Substitutions in a minibinder against an ASCH domain-containing protein

Our target is an ASCH domain-containing protein from the archaeal group Thermoprotei, possibly a single domain of a longer chain. Its binding site centres on helices and loops that present hydrophobic side chains with charged residues beside them.

Target sequence: MPRPLMFSKKYLEDLLKGTKLSTVRLGNVKYRVGDEVLVYCGGLVLGRARITGVKRKRFIDLTEEDAVMDGFPSLRDLLKALKQHYPNLKANTPLTVIRFEWIEKFEAPLSDTEYSWRYELPPIEVARLALEKLNSLSLDERIVLEALVEGGSVRAAARKLGGLSLRPLVRGVLRHAAEKLVEKGLLRYRV

Starting binder, 63 residues: MTEEEQKRILRLAFKVYMGEVKKMLPKLSDEEILAKFEKLKKEGAKEEIISMDIEEAVERVLQ

The binder first engages this site through helix 1. Its Leu12, Ala13 and Val16 gather around target Leu169, its Glu5 and Ile9 rest against target Ile143, and its Arg8 and Glu20 form salt bridges with target Asp140 and Arg175, respectively.

Every structure and change in binding here is a computer prediction, not a measurement. Each mutant is made from, and compared with, the best design so far, called the incumbent.

Binder Met1 lies against target Leu161, and Val16 against target Leu169. What are Met1 to Trp and Val16 to Arg together likely to do to binding?

Result: Likely diminish it. The mutant cannot be placed reliably on the target. Bringing a charge to a leucine contact is a plausible cause, but the bulky tryptophan may share the blame.

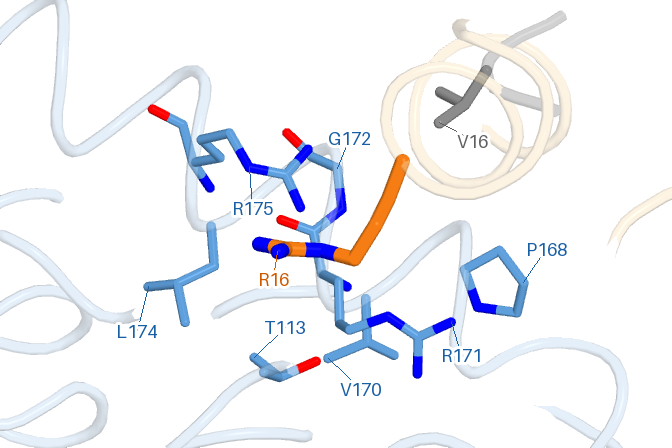
Val16 to Arg, overlaid on the earlier pose near target Pro168, Arg171 and Arg175, with the old side chain gray, the new one orange and target residues blue. Here and below, any dashes link polar atoms that lie close in one sampled model; the description keeps to bonds found in a majority of the models.

Binder Arg8 both leans on target Asp140 and pairs with its charge. Does Arg8 to Leu make this binder stickier?

Result: No, it is predicted to be less sticky. No dependable binding arrangement emerges. Leucine cannot form a salt bridge, which probably leaves the aspartate without a suitable partner.

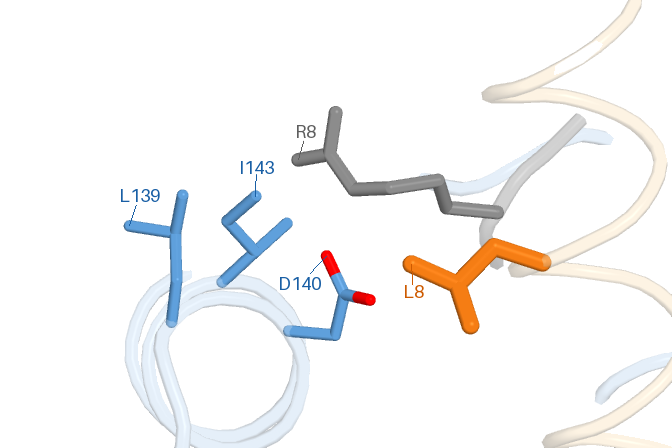
Arg8 to Leu, overlaid on the earlier pose beside target Leu139, Asp140 and Ile143.

Neither Tyr17 in the binder's helix 1 nor Lys27 in the following loop touches the target consistently. With Tyr17 to Lys and Lys27 to Gly, does the mutant retain, exceed or fall short of the incumbent's binding?

Result: It is predicted to exceed it, and becomes the incumbent. Lys17 grazes target Pro168, and Gly27 makes a hydrogen bond, backbone to backbone, with target Asn28. The binder shifts, bringing its Leu12 against target Glu141 and its Ser51 against target Ser165, while its Glu5 leaves target Ile143. Glycine's flexibility may let the loop approach, though neither substitution can be credited alone.

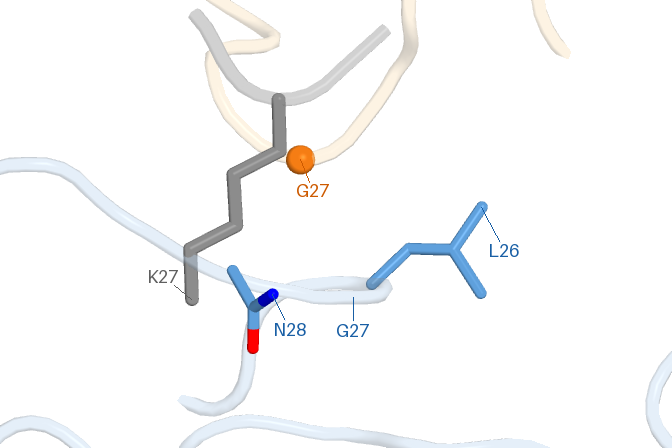
Lys27 to Gly near target Leu26 and Asn28, with the earlier binder overlaid on the mutant's pose.

Gln6, in the binder's helix 1, donates a hydrogen bond to the backbone of target Leu161. Tighter or looser binding after Gln6 to Asn?

Result: Much looser, by prediction. Asn6 only brushes Leu161. Its side chain is one carbon shorter, so the amide probably cannot reach the backbone.

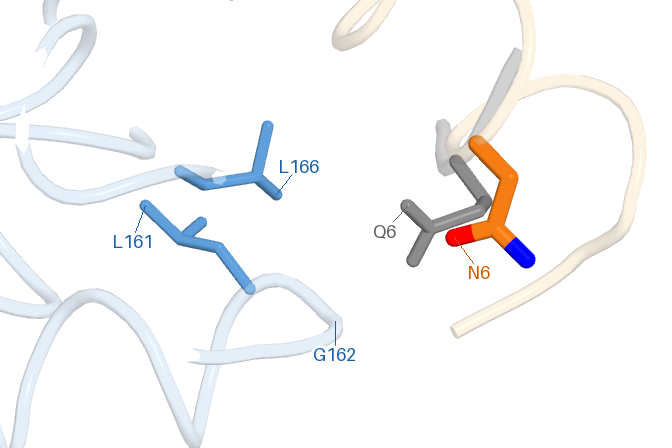
Gln6 to Asn beside target Leu161, Gly162 and Leu166.

Stay with that glutamine and its bond to target Leu161. Does Gln6 to Lys undermine what the incumbent already does well?

Result: No, its predicted binding keeps pace, although the incumbent stays. Lys6 has no lasting target contact, while binder Glu55 gains one with target Gly42. The hydrogen bond disappears here too, so its loss alone cannot explain why asparagine fares so badly.

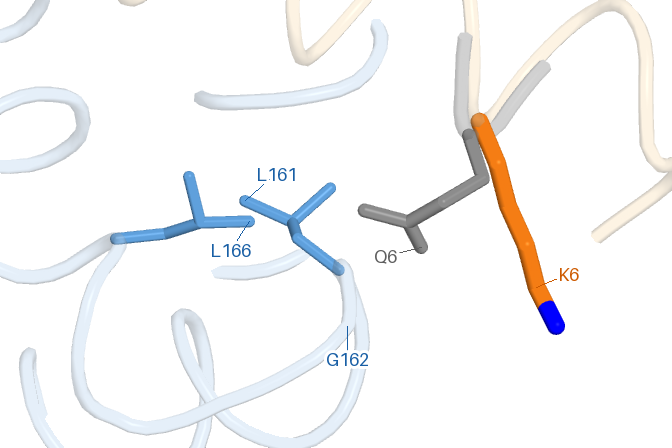
Gln6 to Lys beside target Leu161, Gly162 and Leu166.

Binder Ala13 sits against target Leu169, and the loop residue Pro26 against target Val29. What are Ala13 to Leu and Pro26 to Ala likely to do to binding?

Result: Likely diminish it greatly. The model finds no convincing complex. Leucine may crowd a space that fits a methyl group, or losing proline may loosen the loop; this pair cannot tell us which.

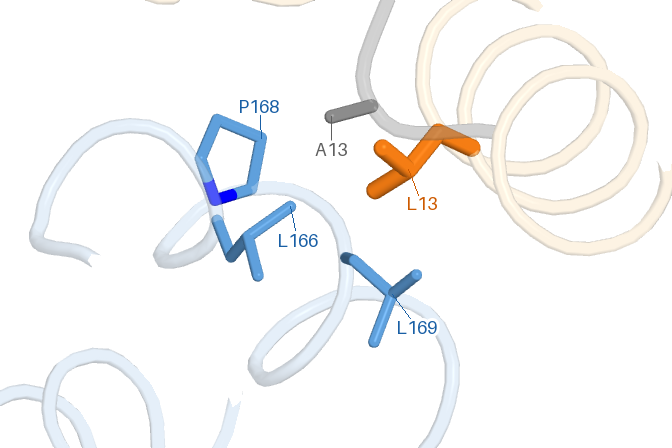
Ala13 to Leu near target Leu166, Pro168 and Leu169.

Leu10, in the binder's helix 1, makes glancing contact with target Leu166. Does Leu10 to Met make the binder stickier?

Result: Yes, stickier in the model, and Met10 is carried forward. It touches Leu166 just as lightly. A flexible, unbranched side chain may settle more comfortably, but the contacts do not explain the gain.

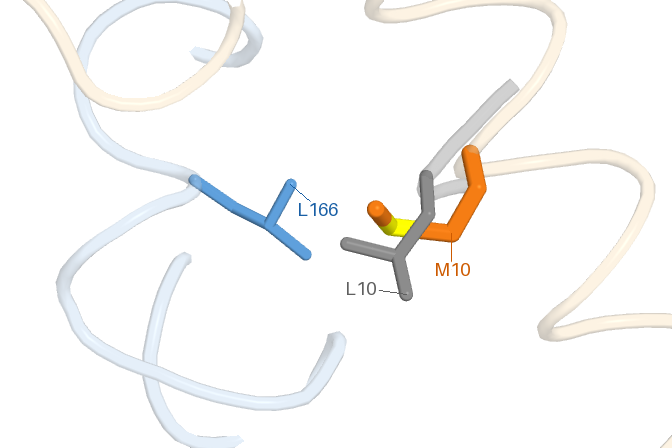
Leu10 to Met beside target Leu166.

Binder Leu12 nestles among target Asp140, Glu141 and Leu169. Does the Leu12 to Val mutant retain, exceed or fall short of the incumbent's binding?

Result: It is predicted to fall far short. Its placement on the target becomes uncertain. Valine is still hydrophobic, but it is shorter and less suited to a helix, so it probably cannot span the same surface.

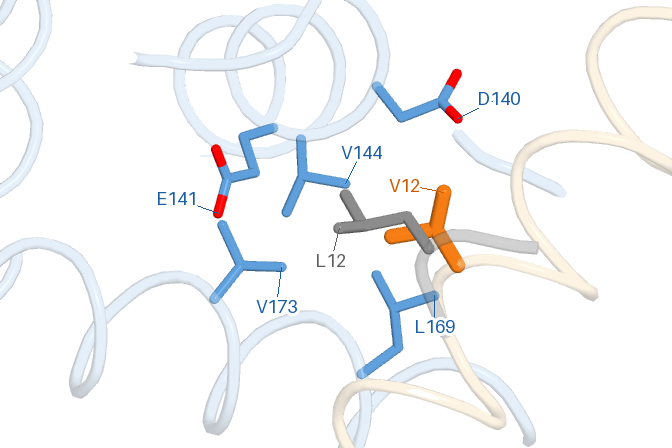
Leu12 to Val among target Asp140, Glu141, Val144, Leu169 and Val173.

Binder Lys17 skims target Pro168, while Pro26 has no regular target contact in the present incumbent. Tighter or looser binding after Lys17 to Asp and Pro26 to Gln?

Result: Far looser, the model predicts. There is no trustworthy arrangement to inspect. Aspartate reverses the charge and tends to destabilise helices, while glutamine removes proline's restraint on the loop. Either could be responsible.

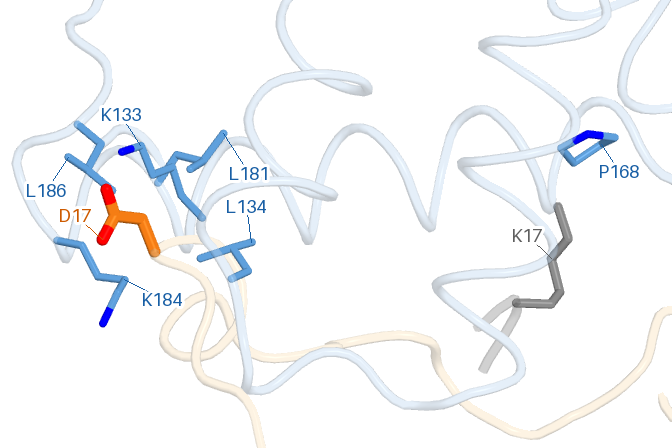
Lys17 to Asp, overlaid on the earlier pose, with target residues including Lys133, Pro168 and Lys184.

Binder Gly27 now lightly touches target Asn28 and Lys30, and Ile54, in helix 4, just reaches target Asp112. Do Gly27 to Gln and Ile54 to Pro undermine what the incumbent does well?

Result: No, they build on its predicted binding, and both enter the incumbent. Gln27 rests against target Val29, Pro54 makes no consistent contact, and binder Asp53 gains a salt bridge with target Arg171. Glutamine offers more surface than glycine, and proline may help orient the neighbouring aspartate, but their contributions cannot be separated.

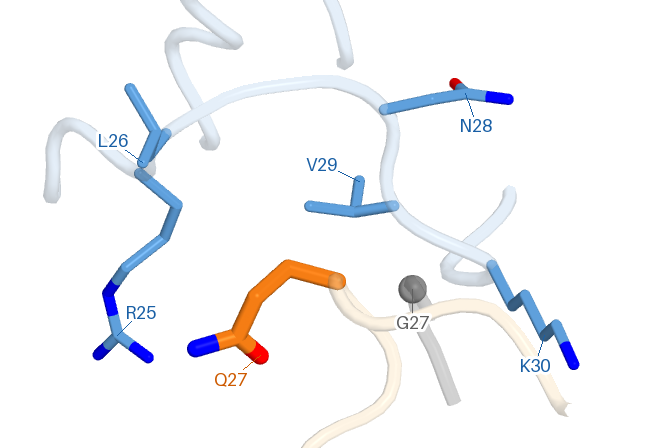
Gly27 to Gln near target Asn28, Val29 and Lys30.

Ile50, in the binder's helix 3, is in faint contact with target Ser165, Leu166 and Pro168. What is Ile50 to Trp likely to do to binding?

Result: Likely diminish it sharply. Trp50 presses more fully against Ser165 and Leu166, so closer contact is no guarantee of improvement. Its large ring system may disturb how the rest of the binder sits.

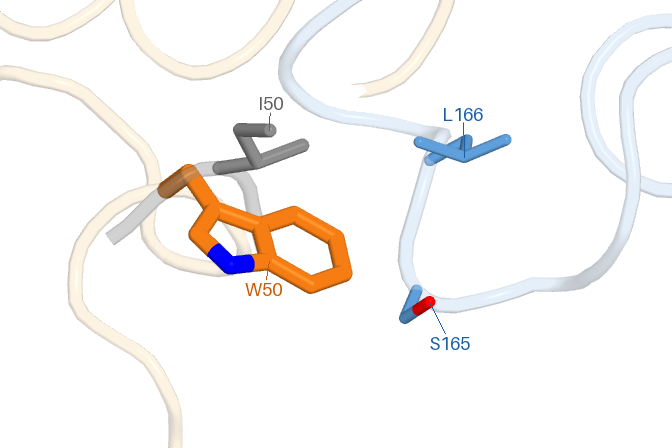
Ile50 to Trp beside target Ser165 and Leu166.

Recall that binder Gln6 bonds to the backbone of target Leu161, and Arg8 pairs with target Asp140. Do Gln6 to Tyr and Arg8 to His make the binder stickier?

Result: No, it is expected to be far less sticky. The model cannot dock it with any certainty. Histidine is short and mostly uncharged, probably a poor stand-in for arginine, though the tyrosine may also hurt.

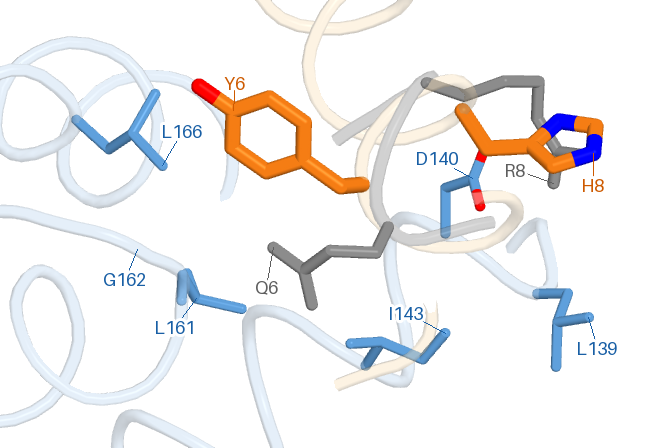
Gln6 to Tyr and Arg8 to His, with target Asp140, Ile143, Leu161 and Leu166.

The binder's loop residue Leu28 only grazes target Lys30. Does the Leu28 to Glu mutant retain, exceed or fall short of the incumbent's binding?

Result: It retains it, as modelled, and the substitution is not carried forward. Glu28 forms a salt bridge with Lys30, and binder Leu62 also comes against that lysine. The new charge pair may do little more than repay the cost of shedding water.

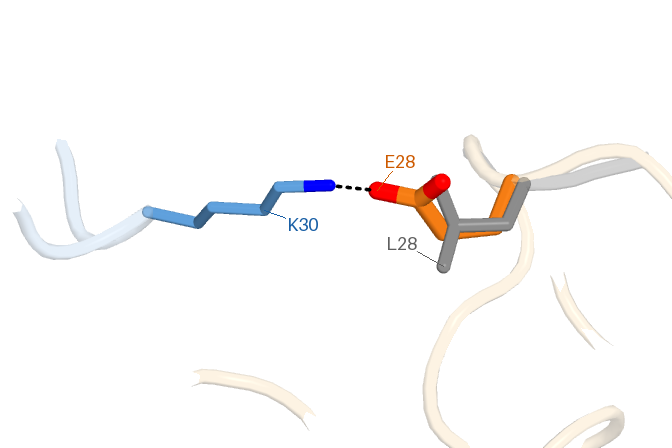
Leu28 to Glu beside target Lys30, with the earlier binder overlaid on the mutant's pose.

Glu55, in the binder's helix 4, lies against target Met6 and Tyr40, near the like charge of target Asp112. Binder Arg8 still pairs with target Asp140. Tighter or looser binding after Arg8 to Lys and Glu55 to Asp?

Result: Looser, by prediction. Lys8 touches Asp140 without the salt bridge, Asp55 trades the glutamate's contacts for a hydrogen bond to the backbone of target Gly42, and binder Met24 loses contact with target Pro4. Both charges are preserved, which suggests that reach and shape matter at one or both positions.

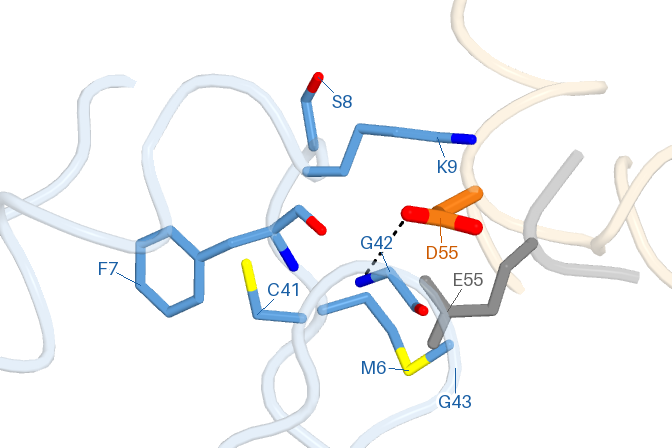
Glu55 to Asp near target Met6, Cys41 and Gly42.

Return to binder Ile50 and its light touch on target Ser165, Leu166 and Pro168. Does Ile50 to Tyr undermine what the incumbent does well?

Result: Yes, it severely undermines predicted binding. Like tryptophan, Tyr50 settles against Ser165 and Leu166. Two aromatic residues faring alike suggest that there is little room here for a large ring.

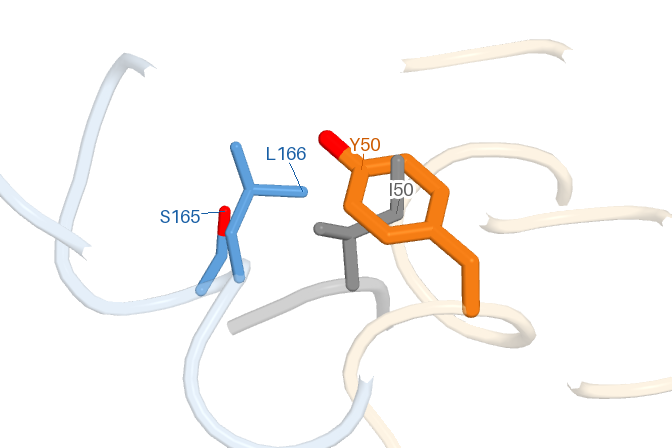
Ile50 to Tyr beside target Ser165 and Leu166.

The best design overall differs from the start by Leu10 to Met, Tyr17 to Lys, Lys27 to Gln and Ile54 to Pro. It is predicted to bind far better than the starting binder, and its interface is modelled with confidence.

Final sequence: MTEEEQKRIMRLAFKVKMGEVKKMLPQLSDEEILAKFEKLKKEGAKEEIISMDPEEAVERVLQ

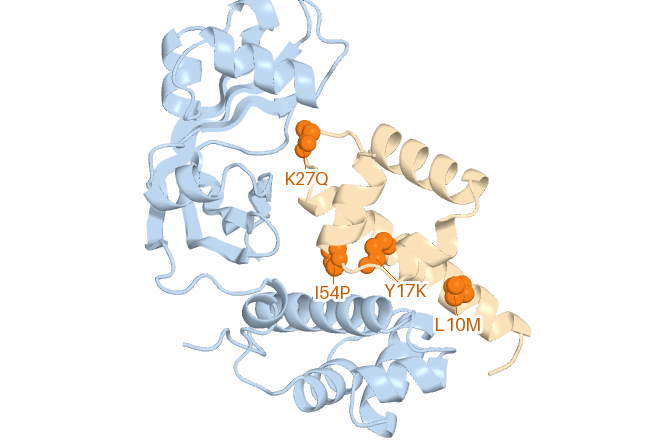
The whole final complex, with the target pale blue, the binder pale orange and side chains that differ from the start as orange spheres.

So what does this target want from a binder? The predictions favor a helix that presents Leu12, Ala13 and Val16 as a hydrophobic face to target Leu169, with Arg8 reaching target Asp140. Single substitutions support leucine's length at position 12, arginine over leucine at 8, and methionine over leucine at 10. Position 6 accepts the longer polar side chains of glutamine and lysine. Around this core, the favored design sets Met24 and Glu55 against target Met6, Gln27 against target Val29, Ser51 against target Ser165, and Asp53 opposite target Arg171. Support for Lys17, Gln27 and Pro54, and for keeping Ala13, Val16 and Pro26, comes only from paired substitutions.

The predictions also favor avoiding valine at binder position 12, asparagine at 6, large aromatic rings at 50, and any change that gives up the salt bridge at 8.